# An antibody Fv against a Mor activator domain protein

The surface covered here spans two helices, a short loop and neighbouring strands, mixing hydrophobic and charged side chains. It belongs to a Mor transcription activator domain-containing protein from Alteromonadaceae, and the binder is an antibody Fv. Every structure and binding outcome below comes from computation, not from measurement.

Target sequence: MTLSIDHFSNSGKIIARAVGPAAAYKLLEQFGGQSFYISRNPTAKHVASKKLGLAVHQALADLWPDQEFELPLKTFVDKRVRNDAIRADATRLSMRELVAKYTLSRGQIQEIIRGHQMSDNTHLEIQQLKLFEF

Starting design: VH: QVQLVQSGAEVKKPGASVKLSCKASGYTLNSYDMNWVRQAPGQGLEWIGRIYPKLGVTSYAQKFQGRATLTADESTSTAYMELSSLRSEDTAVYFCARLDPRPFSGALGYWGQGTLVTVSS VL: DIQMTQSPSSLSASVGDRVTITCRASQSIRFNLNWYQQKPGKAPKLLIYAADLLDSGVPSRFSGSGSGTDFTLTISSLQPEDFATYYCQQGPGGSITFGQGTKVEIK

Predicted starting complex, target first:
Amino acid sequence: MTLSIDHFSNSGKIIARAVGPAAAYKLLEQFGGQSFYISRNPTAKHVASKKLGLAVHQALADLWPDQEFELPLKTFVDKRVRNDAIRADATRLSMRELVAKYTLSRGQIQEIIRGHQMSDNTHLEIQQLKLFEF
Amino acid sequence: QVQLVQSGAEVKKPGASVKLSCKASGYTLNSYDMNWVRQAPGQGLEWIGRIYPKLGVTSYAQKFQGRATLTADESTSTAYMELSSLRSEDTAVYFCARLDPRPFSGALGYWGQGTLVTVSS
Amino acid sequence: DIQMTQSPSSLSASVGDRVTITCRASQSIRFNLNWYQQKPGKAPKLLIYAADLLDSGVPSRFSGSGSGTDFTLTISSLQPEDFATYYCQQGPGGSITFGQGTKVEIK
Repeated sequence: MTLSIDHFSNSGKIIARAVGPAAAYKLLEQFGGQSFYISRNPTAKHVASKKLGLAVHQALADLWPDQEFELPLKTFVDKRVRNDAIRADATRLSMRELVAKYTLSRGQIQEIIRGHQMSDNTHLEIQQLKLFEF
Repeated sequence: QVQLVQSGAEVKKPGASVKLSCKASGYTLNSYDMNWVRQAPGQGLEWIGRIYPKLGVTSYAQKFQGRATLTADESTSTAYMELSSLRSEDTAVYFCARLDPRPFSGALGYWGQGTLVTVSS
Repeated sequence: DIQMTQSPSSLSASVGDRVTITCRASQSIRFNLNWYQQKPGKAPKLLIYAADLLDSGVPSRFSGSGSGTDFTLTISSLQPEDFATYYCQQGPGGSITFGQGTKVEIK
């Protein structure tokens, strides 16, 4: 799996520009879907520094000191990565093999192969994830 | 819907102070930065400062340090900007504007309608 | 403070023209650059944030580009409703600076 900025919603893209896609994914893994306050002077003892590393926490603080943000969902990134993998595998695997590998219904896989597009609009993130459950 | 409704126009004499209000609805005032921006007639936009009400953290443009005071009252959902020692060059429309926290860009996504403050002798 | 310089200060263009406005920061602001449209007597409206992301409901004829110190707002096909003044704004937390504005007049 190779993360890129294009796998993220717009808010996630901004985070990935700041700290790189891998560190952004880790931030969403630890704190995704929560309000996240960025201290101006993060310390190594802070829980966010322990989970992300001080260098990543400081990079966020250099850009957005003393601000609180609503973090996007890791699930959005996971589904976009999965959907790309399904489209790639569809050139080699049968529908039966895709259903088994990805644990999705035939209808869901057909929709993904047909070119279902997830919106980058962070405001719609939760709504579109609920609609497709996949 | 996020709305920012500002107090009415003010006429002041040099040396006086003015306190403007910005009533927020459609969200929790404490949870987002509130910024103040002014625009003199025929001129560009000028940032005054910001407040993060939850923690009481303020920042001011250097030009306004010592003259501007930003406060917020969650119980009335109202942010305030006070500017002291007024001069004629403080004549401007004063806007409140809320930070949009979903994009981590410092973008001001929601603006009040503006309050004209006229300073004349 | 970071200084933001817009160019040009004003321009005249016809409906359908491609319009380009530039903004230069006095030091690197990476991608933290926002664009606003303001019509007379109105509050500014956010168009573009983080250099190149369109705000919700903004027509696709608007686009942003750049990073570091040099940024561009482009209107691919100018419409009558695009008569306005445009501002760039750098926005690291704790301090904000606007460009002086670019007035776009329709011929």

Numbering runs sequentially along each chain, not by an antibody scheme. Binder residues are marked heavy or light; all others are the target's. Each variant is compared with the working design, the best so far.

## Contacts along the helices and strands

Is a variant with heavy Arg102→Asp, light Phe31→Trp and light Gly93→Arg expected to keep, gain or lose binding? Heavy Arg102 and light Gly93 make backbone hydrogen bonds to Ser11 and Leu63 respectively, while light Phe31 packs against Ile14, Arg17, Ala18 and Trp64.

It is expected to lose heavily, and no reliable pose emerges. The larger light-chain residues may crowd the helices, though the charge reversal could also matter.

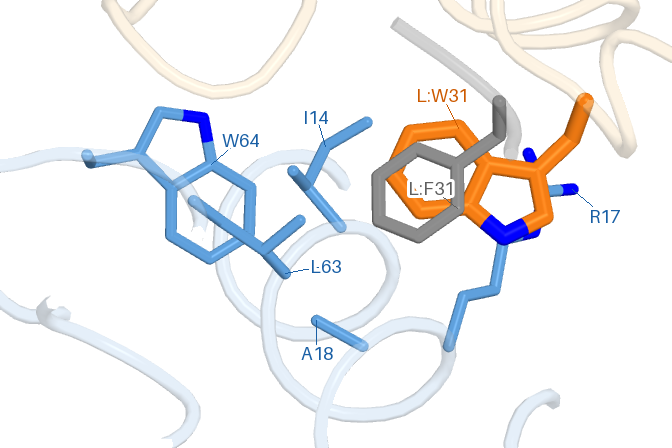
Light Phe31→Trp near Ile14, Arg17, Ala18 and Trp64, with the old side chain gray, the new one orange and the target blue. In every panel, a dashed line is a polar contact in that particular model; a bond that most other predictions lack is treated as absent in the text.

Would heavy Arg50→Ser with heavy Pro101→Ile give the target a stronger partner? The arginine hydrogen-bonds to the Asp66 backbone, and the proline rests on Phe69.

No, the predicted partner is far weaker, its placement uncertain. Serine probably cannot reach as far, and removing proline may loosen CDR-H3.

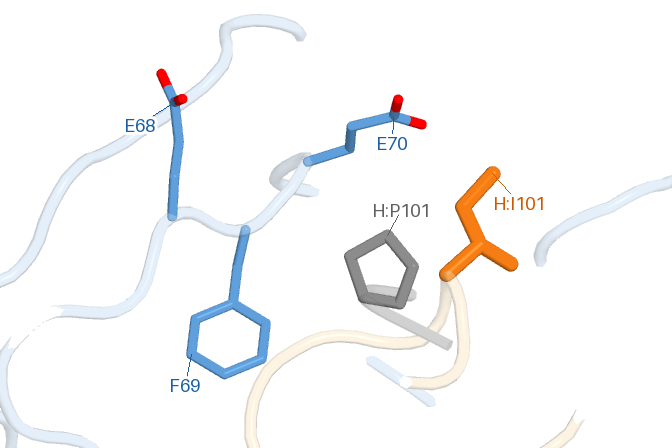
Heavy Pro101→Ile near Glu68, Phe69 and Glu70, overlaid on the working design's pose.

Does pairing heavy Arg50→Thr with light Tyr49→Phe enhance binding? The arginine's partner is again the Asp66 backbone; the framework tyrosine lies against Ile14.

No, predicted binding falls sharply, with no dependable pose. Shortening heavy Arg50 is common to this variant and the previous one, but the lost hydroxyl may contribute.

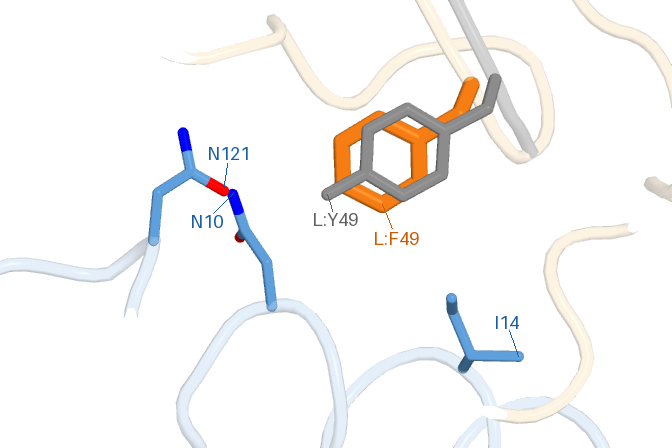
Light Tyr49→Phe near Asn10 and Ile14.

Do light Phe31→Gly, Tyr49→Phe and Gly93→Val reduce affinity? The two rings share Ile14, light Phe31 also covers Arg17, Ala18 and Trp64, and the glycine bonds to the Leu63 backbone.

Yes, computed affinity drops greatly and the docking is unresolved. Deleting a ring plausibly leaves a gap, while branched valine may strain a backbone suited to glycine.

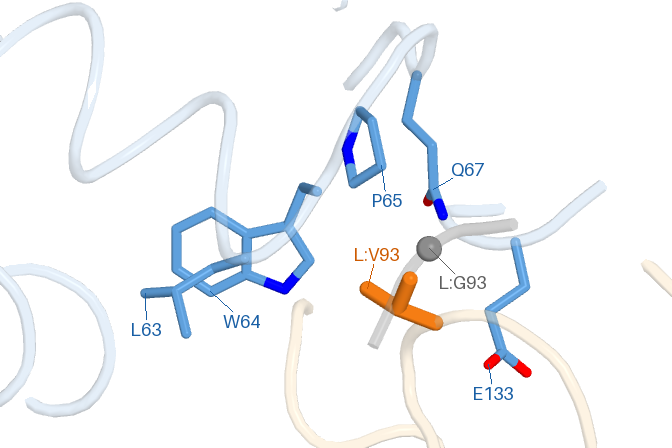
Light Gly93→Val near Leu63, Trp64 and Pro65.

## Around Trp64 and Arg17

Should we expect heavy Phe104→Arg with light Arg30→Glu to keep, gain or lose binding? The phenylalanine nestles among Ile15, Trp64, Phe69 and Leu71, its backbone bonding to Trp64. The arginine touches Leu63 and hydrogen-bonds to the Arg17 and Ala18 backbones.

A large loss is predicted, without a trustworthy pose. Burying a charge among hydrophobic residues is probably costly, and glutamate cannot donate the arginine's bonds.

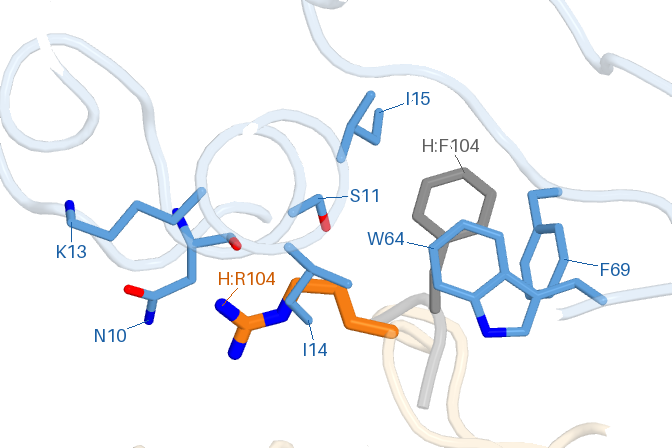
Heavy Phe104→Arg near Ile14, Ile15, Trp64 and Phe69, overlaid on the working design's pose.

Could heavy Phe104→Tyr with light Ala50→Phe make a stronger partner? The phenylalanine occupies that hydrophobic cluster; the alanine touches Ile14 and bonds through its backbone to Arg17.

No, the modelled partner is much weaker and cannot be placed with confidence. The hydroxyl may lack a bonding partner, and a ring may not fit where alanine does.

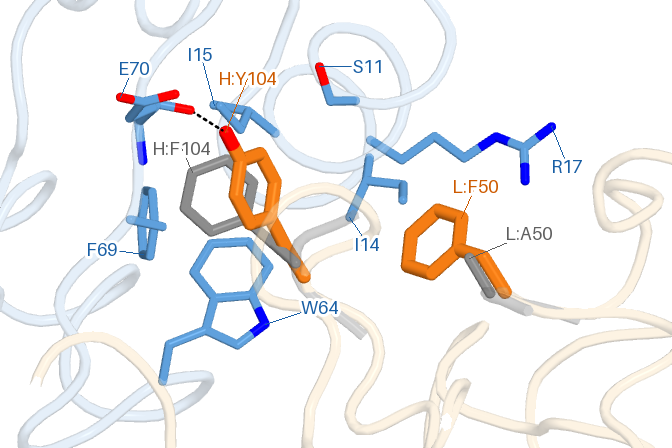
Heavy Phe104→Tyr and light Ala50→Phe near Ile14, Arg17, Trp64 and Phe69.

Do heavy Phe104→Ile and light Ala50→Asp enhance binding? These swaps replace the same ring beside Trp64 and methyl group against Ile14.

No, they greatly reduce predicted binding and leave the pose in doubt. Isoleucine may fill the ring's space poorly, while aspartate would press a charge against Ile14.

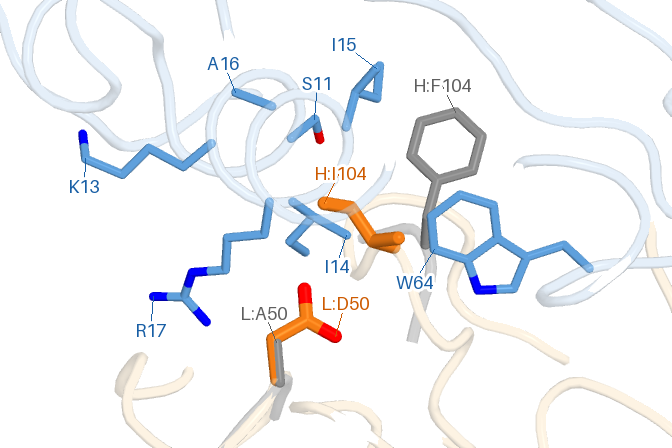
Heavy Phe104→Ile and light Ala50→Asp near Ile14, Ile15, Arg17 and Trp64, overlaid on the working design's pose.

Is affinity reduced by light Ala50→Pro, Asp52→Glu and Gly93→Asp? The alanine meets Ile14 and Arg17, the aspartate forms a salt bridge with Arg17, and the glycine pairs with the Leu63 backbone.

Yes, predicted affinity is far lower, and no credible complex results. Glutamate preserves the charge, so loop geometry may be the trouble: proline and the loss of glycine both restrict the backbone.

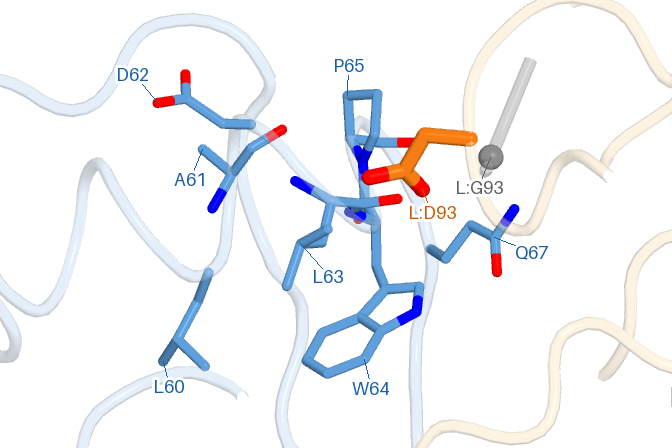
Light Gly93→Asp near Asp62, Leu63 and Trp64, overlaid on the working design's pose.

## Beside Leu63 and Tyr37

Are light Arg30→Gln and Gly94→Ser likely to keep, gain or lose binding? The arginine contacts Leu63 and the Arg17 and Ala18 backbones, while the glycine only grazes Gln67.

The prediction is a gain, and this becomes the working design. Glutamine keeps only the Leu63 contact, and serine makes no steady one. The pose shifts: heavy Asp33 hydrogen-bonds to Gln67, light Pro92 packs against Gln67, and light Phe31 leaves Ile14, Ala18 and Trp64. Removing a positive charge near Arg17 may help, but the contacts do not clearly explain the gain.

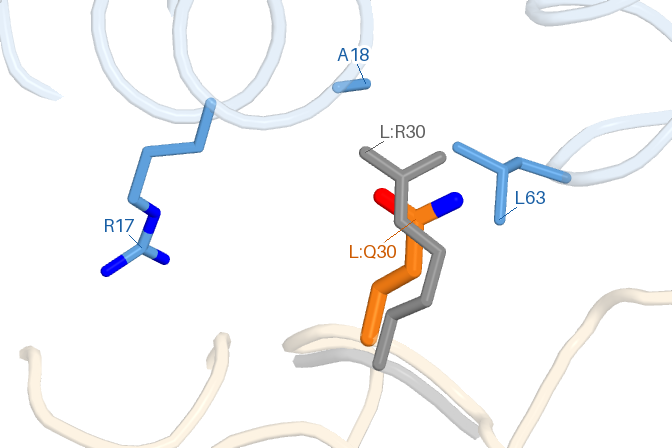
Light Arg30→Gln near Arg17, Ala18 and Leu63.

Would heavy Leu55→Tyr, light Phe31→Tyr and light Pro92→Met offer a stronger partner? The leucine rests on Tyr37, the phenylalanine on Arg17, and the proline on Trp64 and Gln67.

Yes, a stronger one is predicted, and all three swaps carry forward. The tyrosines keep their predecessors' partners, while methionine meets Leu63. Heavy Pro101 now packs against Glu70, heavy Arg102 forms a salt bridge with it, and light Asn32 hydrogen-bonds to Trp64. These additions may outweigh the lost contacts of heavy Asp33 with Gln67, heavy Arg50 with Asp66 and heavy Pro103 with Phe69.

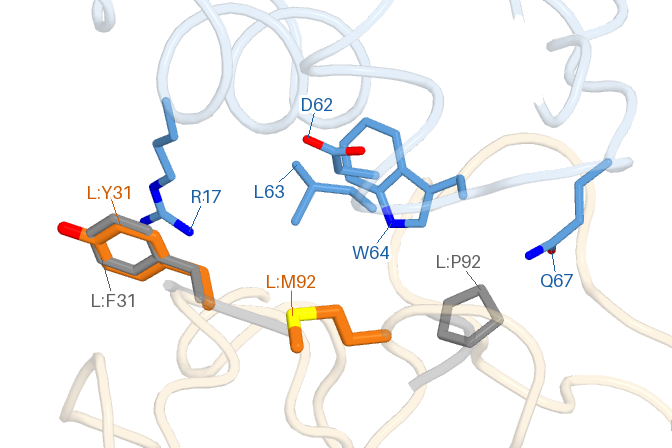
Light Pro92→Met and Phe31→Tyr near Arg17, Leu63, Trp64 and Gln67.

## The acidic strand and the first helix

Do heavy Tyr55→Phe, heavy Arg102→Asp and light Ala50→Val enhance binding? The tyrosine touches Tyr37, the arginine engages Ser11 and Glu70, and the alanine meets Ile14 and Arg17.

No, computed binding is much reduced, with no convincing pose. Aspartate could repel Glu70, and valine may crowd the helix.

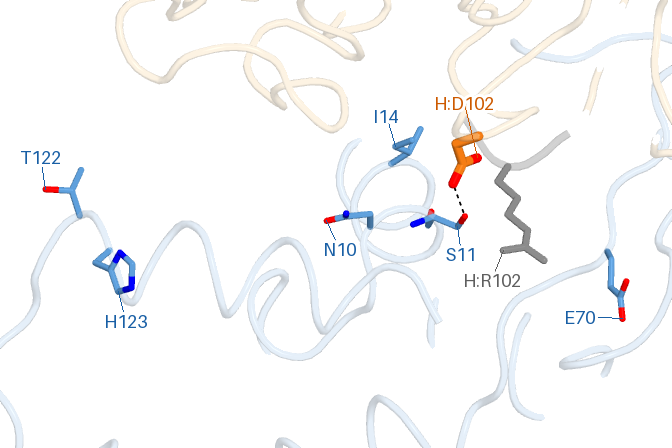
Heavy Arg102→Asp near Ser11, Ile14 and Glu70.

Do heavy Tyr52→Phe and Ser105→Val reduce affinity? The tyrosine packs against Tyr37 and Glu68 and hydrogen-bonds to the latter; the serine just brushes Trp64.

No, they raise predicted affinity, and both join the working design. Phenylalanine keeps only the Glu68 packing, valine contacts Ile14 and Trp64, and heavy Arg50 regains its bond to Asp66. Added hydrophobic cover is a plausible reason, though neither swap is tested alone.

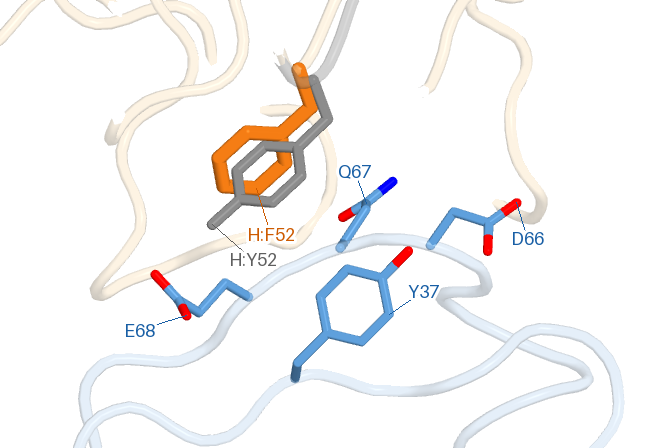
Heavy Tyr52→Phe near Tyr37, Asp66 and Glu68.

Can heavy Tyr55→Pro, heavy Val57→Thr and light Tyr49→Leu be expected to keep, gain or lose binding? Heavy Tyr55 now hydrogen-bonds to Glu68 and packs against it and Tyr37. The valine touches Asp66, and light Tyr49 covers Ile14 while bonding to Asn10.

The expected loss is large, and the pose is unreliable. Removing two rings and their hydroxyls likely weakens both ends of the interface.

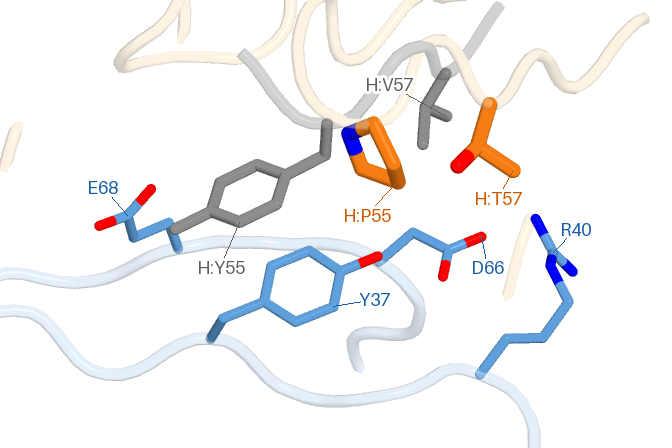
Heavy Tyr55→Pro and Val57→Thr near Tyr37, Asp66 and Glu68.

Might heavy Phe104→Tyr, light Asp52→Ser and light Ser94→Pro yield a stronger partner? The phenylalanine now lies against Ile14 and Phe69, the aspartate pairs with Arg17, and the serine touches Pro65.

No, a far weaker one is predicted, with no settled placement. Serine cannot form the salt bridge, and the tyrosine hydroxyl may again suit its hydrophobic surroundings poorly.

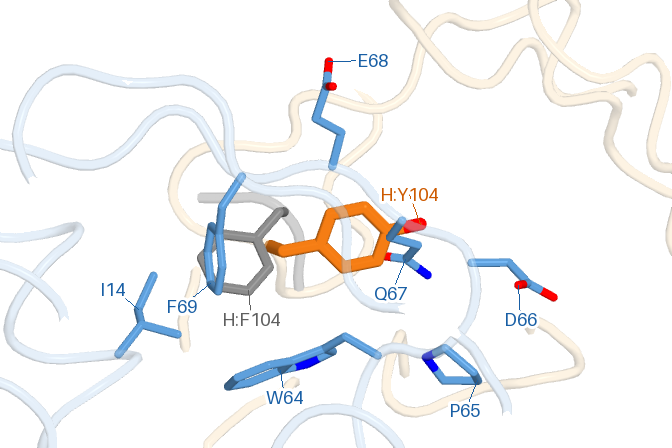
Heavy Phe104→Tyr near Ile14, Trp64 and Phe69, overlaid on the working design's pose.

Do light Asn32→Tyr, Asp52→Lys and Leu54→Asn enhance binding? The asparagine packs against and hydrogen-bonds to Trp64, the aspartate pairs with Arg17, and the leucine has no lasting target contact.

No, modelled binding drops steeply and the arrangement is uncertain. Lysine probably repels Arg17, and tyrosine may be too bulky beside Trp64.

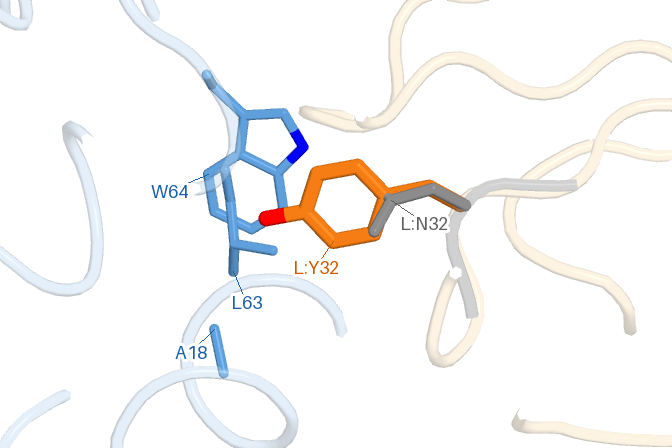
Light Asn32→Tyr near Ala18, Leu63 and Trp64, overlaid on the working design's pose.

Do heavy Tyr55→Asp and Arg102→Ser reduce affinity? The tyrosine engages Tyr37 and Glu68, while the arginine now only skims Ser11, Ile14 and Glu70.

Yes, predicted affinity falls greatly. Aspartate makes no steady contact, and serine just grazes Ile14. Heavy Tyr32 and Pro101 lose Glu70, and heavy Val57 loses Asp66. Making the binder more negative beside this acidic strand probably loosens its hold.

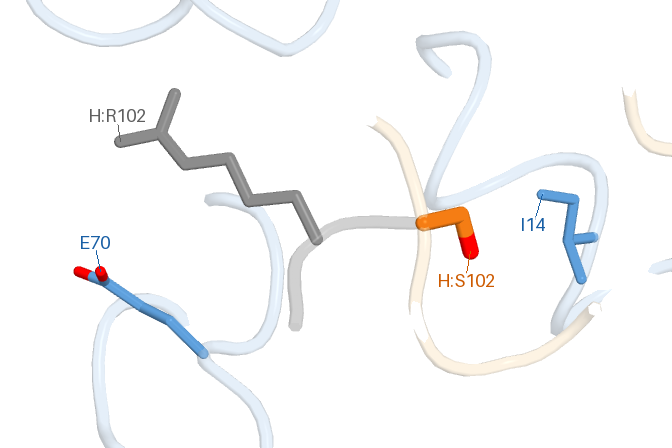
Heavy Arg102→Ser near Ile14 and Glu70.

## What this surface asks of a binder

The best design carries heavy Tyr52→Phe, Leu55→Tyr and Ser105→Val, with light Arg30→Gln, Phe31→Tyr, Pro92→Met and Gly94→Ser. It is predicted to bind far better than the start, with a confidently modelled interface.

Final design: VH: QVQLVQSGAEVKKPGASVKLSCKASGYTLNSYDMNWVRQAPGQGLEWIGRIFPKYGVTSYAQKFQGRATLTADESTSTAYMELSSLRSEDTAVYFCARLDPRPFVGALGYWGQGTLVTVSS VL: DIQMTQSPSSLSASVGDRVTITCRASQSIQYNLNWYQQKPGKAPKLLIYAADLLDSGVPSRFSGSGSGTDFTLTISSLQPEDFATYYCQQGMGSSITFGQGTKVEIK

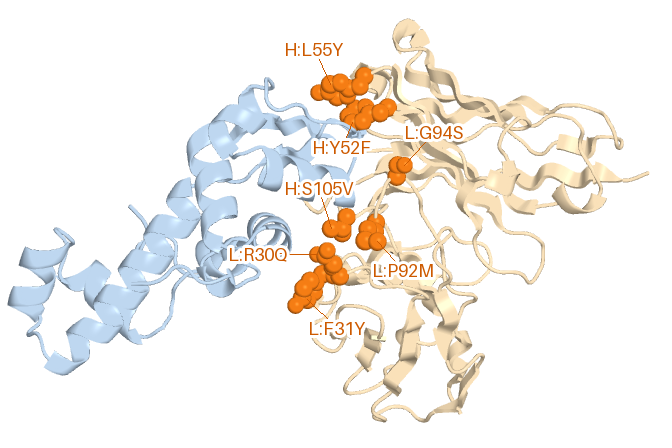
The final complex, with the target pale blue, the binder pale orange and side chains that differ from the start as orange spheres.

Since every variant combines swaps, individual preferences are inferences. The predictions favor hydrophobic cover over Ile14, Trp64 and Phe69 from heavy Phe104 and Val105, supported by light Tyr49 and Leu53. Leu63 suits uncharged, flexible neighbours, light Gln30 and Met92, plus a backbone bond from light Gly93.

Around that core, they favor light Asp52 and Tyr31 against Arg17, and light Asn32 bonding to Trp64. The acidic strand takes donors and positive charge: heavy Arg50 at the Asp66 backbone, heavy Lys54 and Tyr55 at Glu68, and heavy Tyr32 at Glu70, which heavy Pro101 also holds through its backbone.

They argue against enlarging light Ala50 or Gly93, replacing heavy Phe104, shortening heavy Arg50 or Arg102, giving up the Arg17 salt bridge, and placing acids beside Glu68 or Glu70.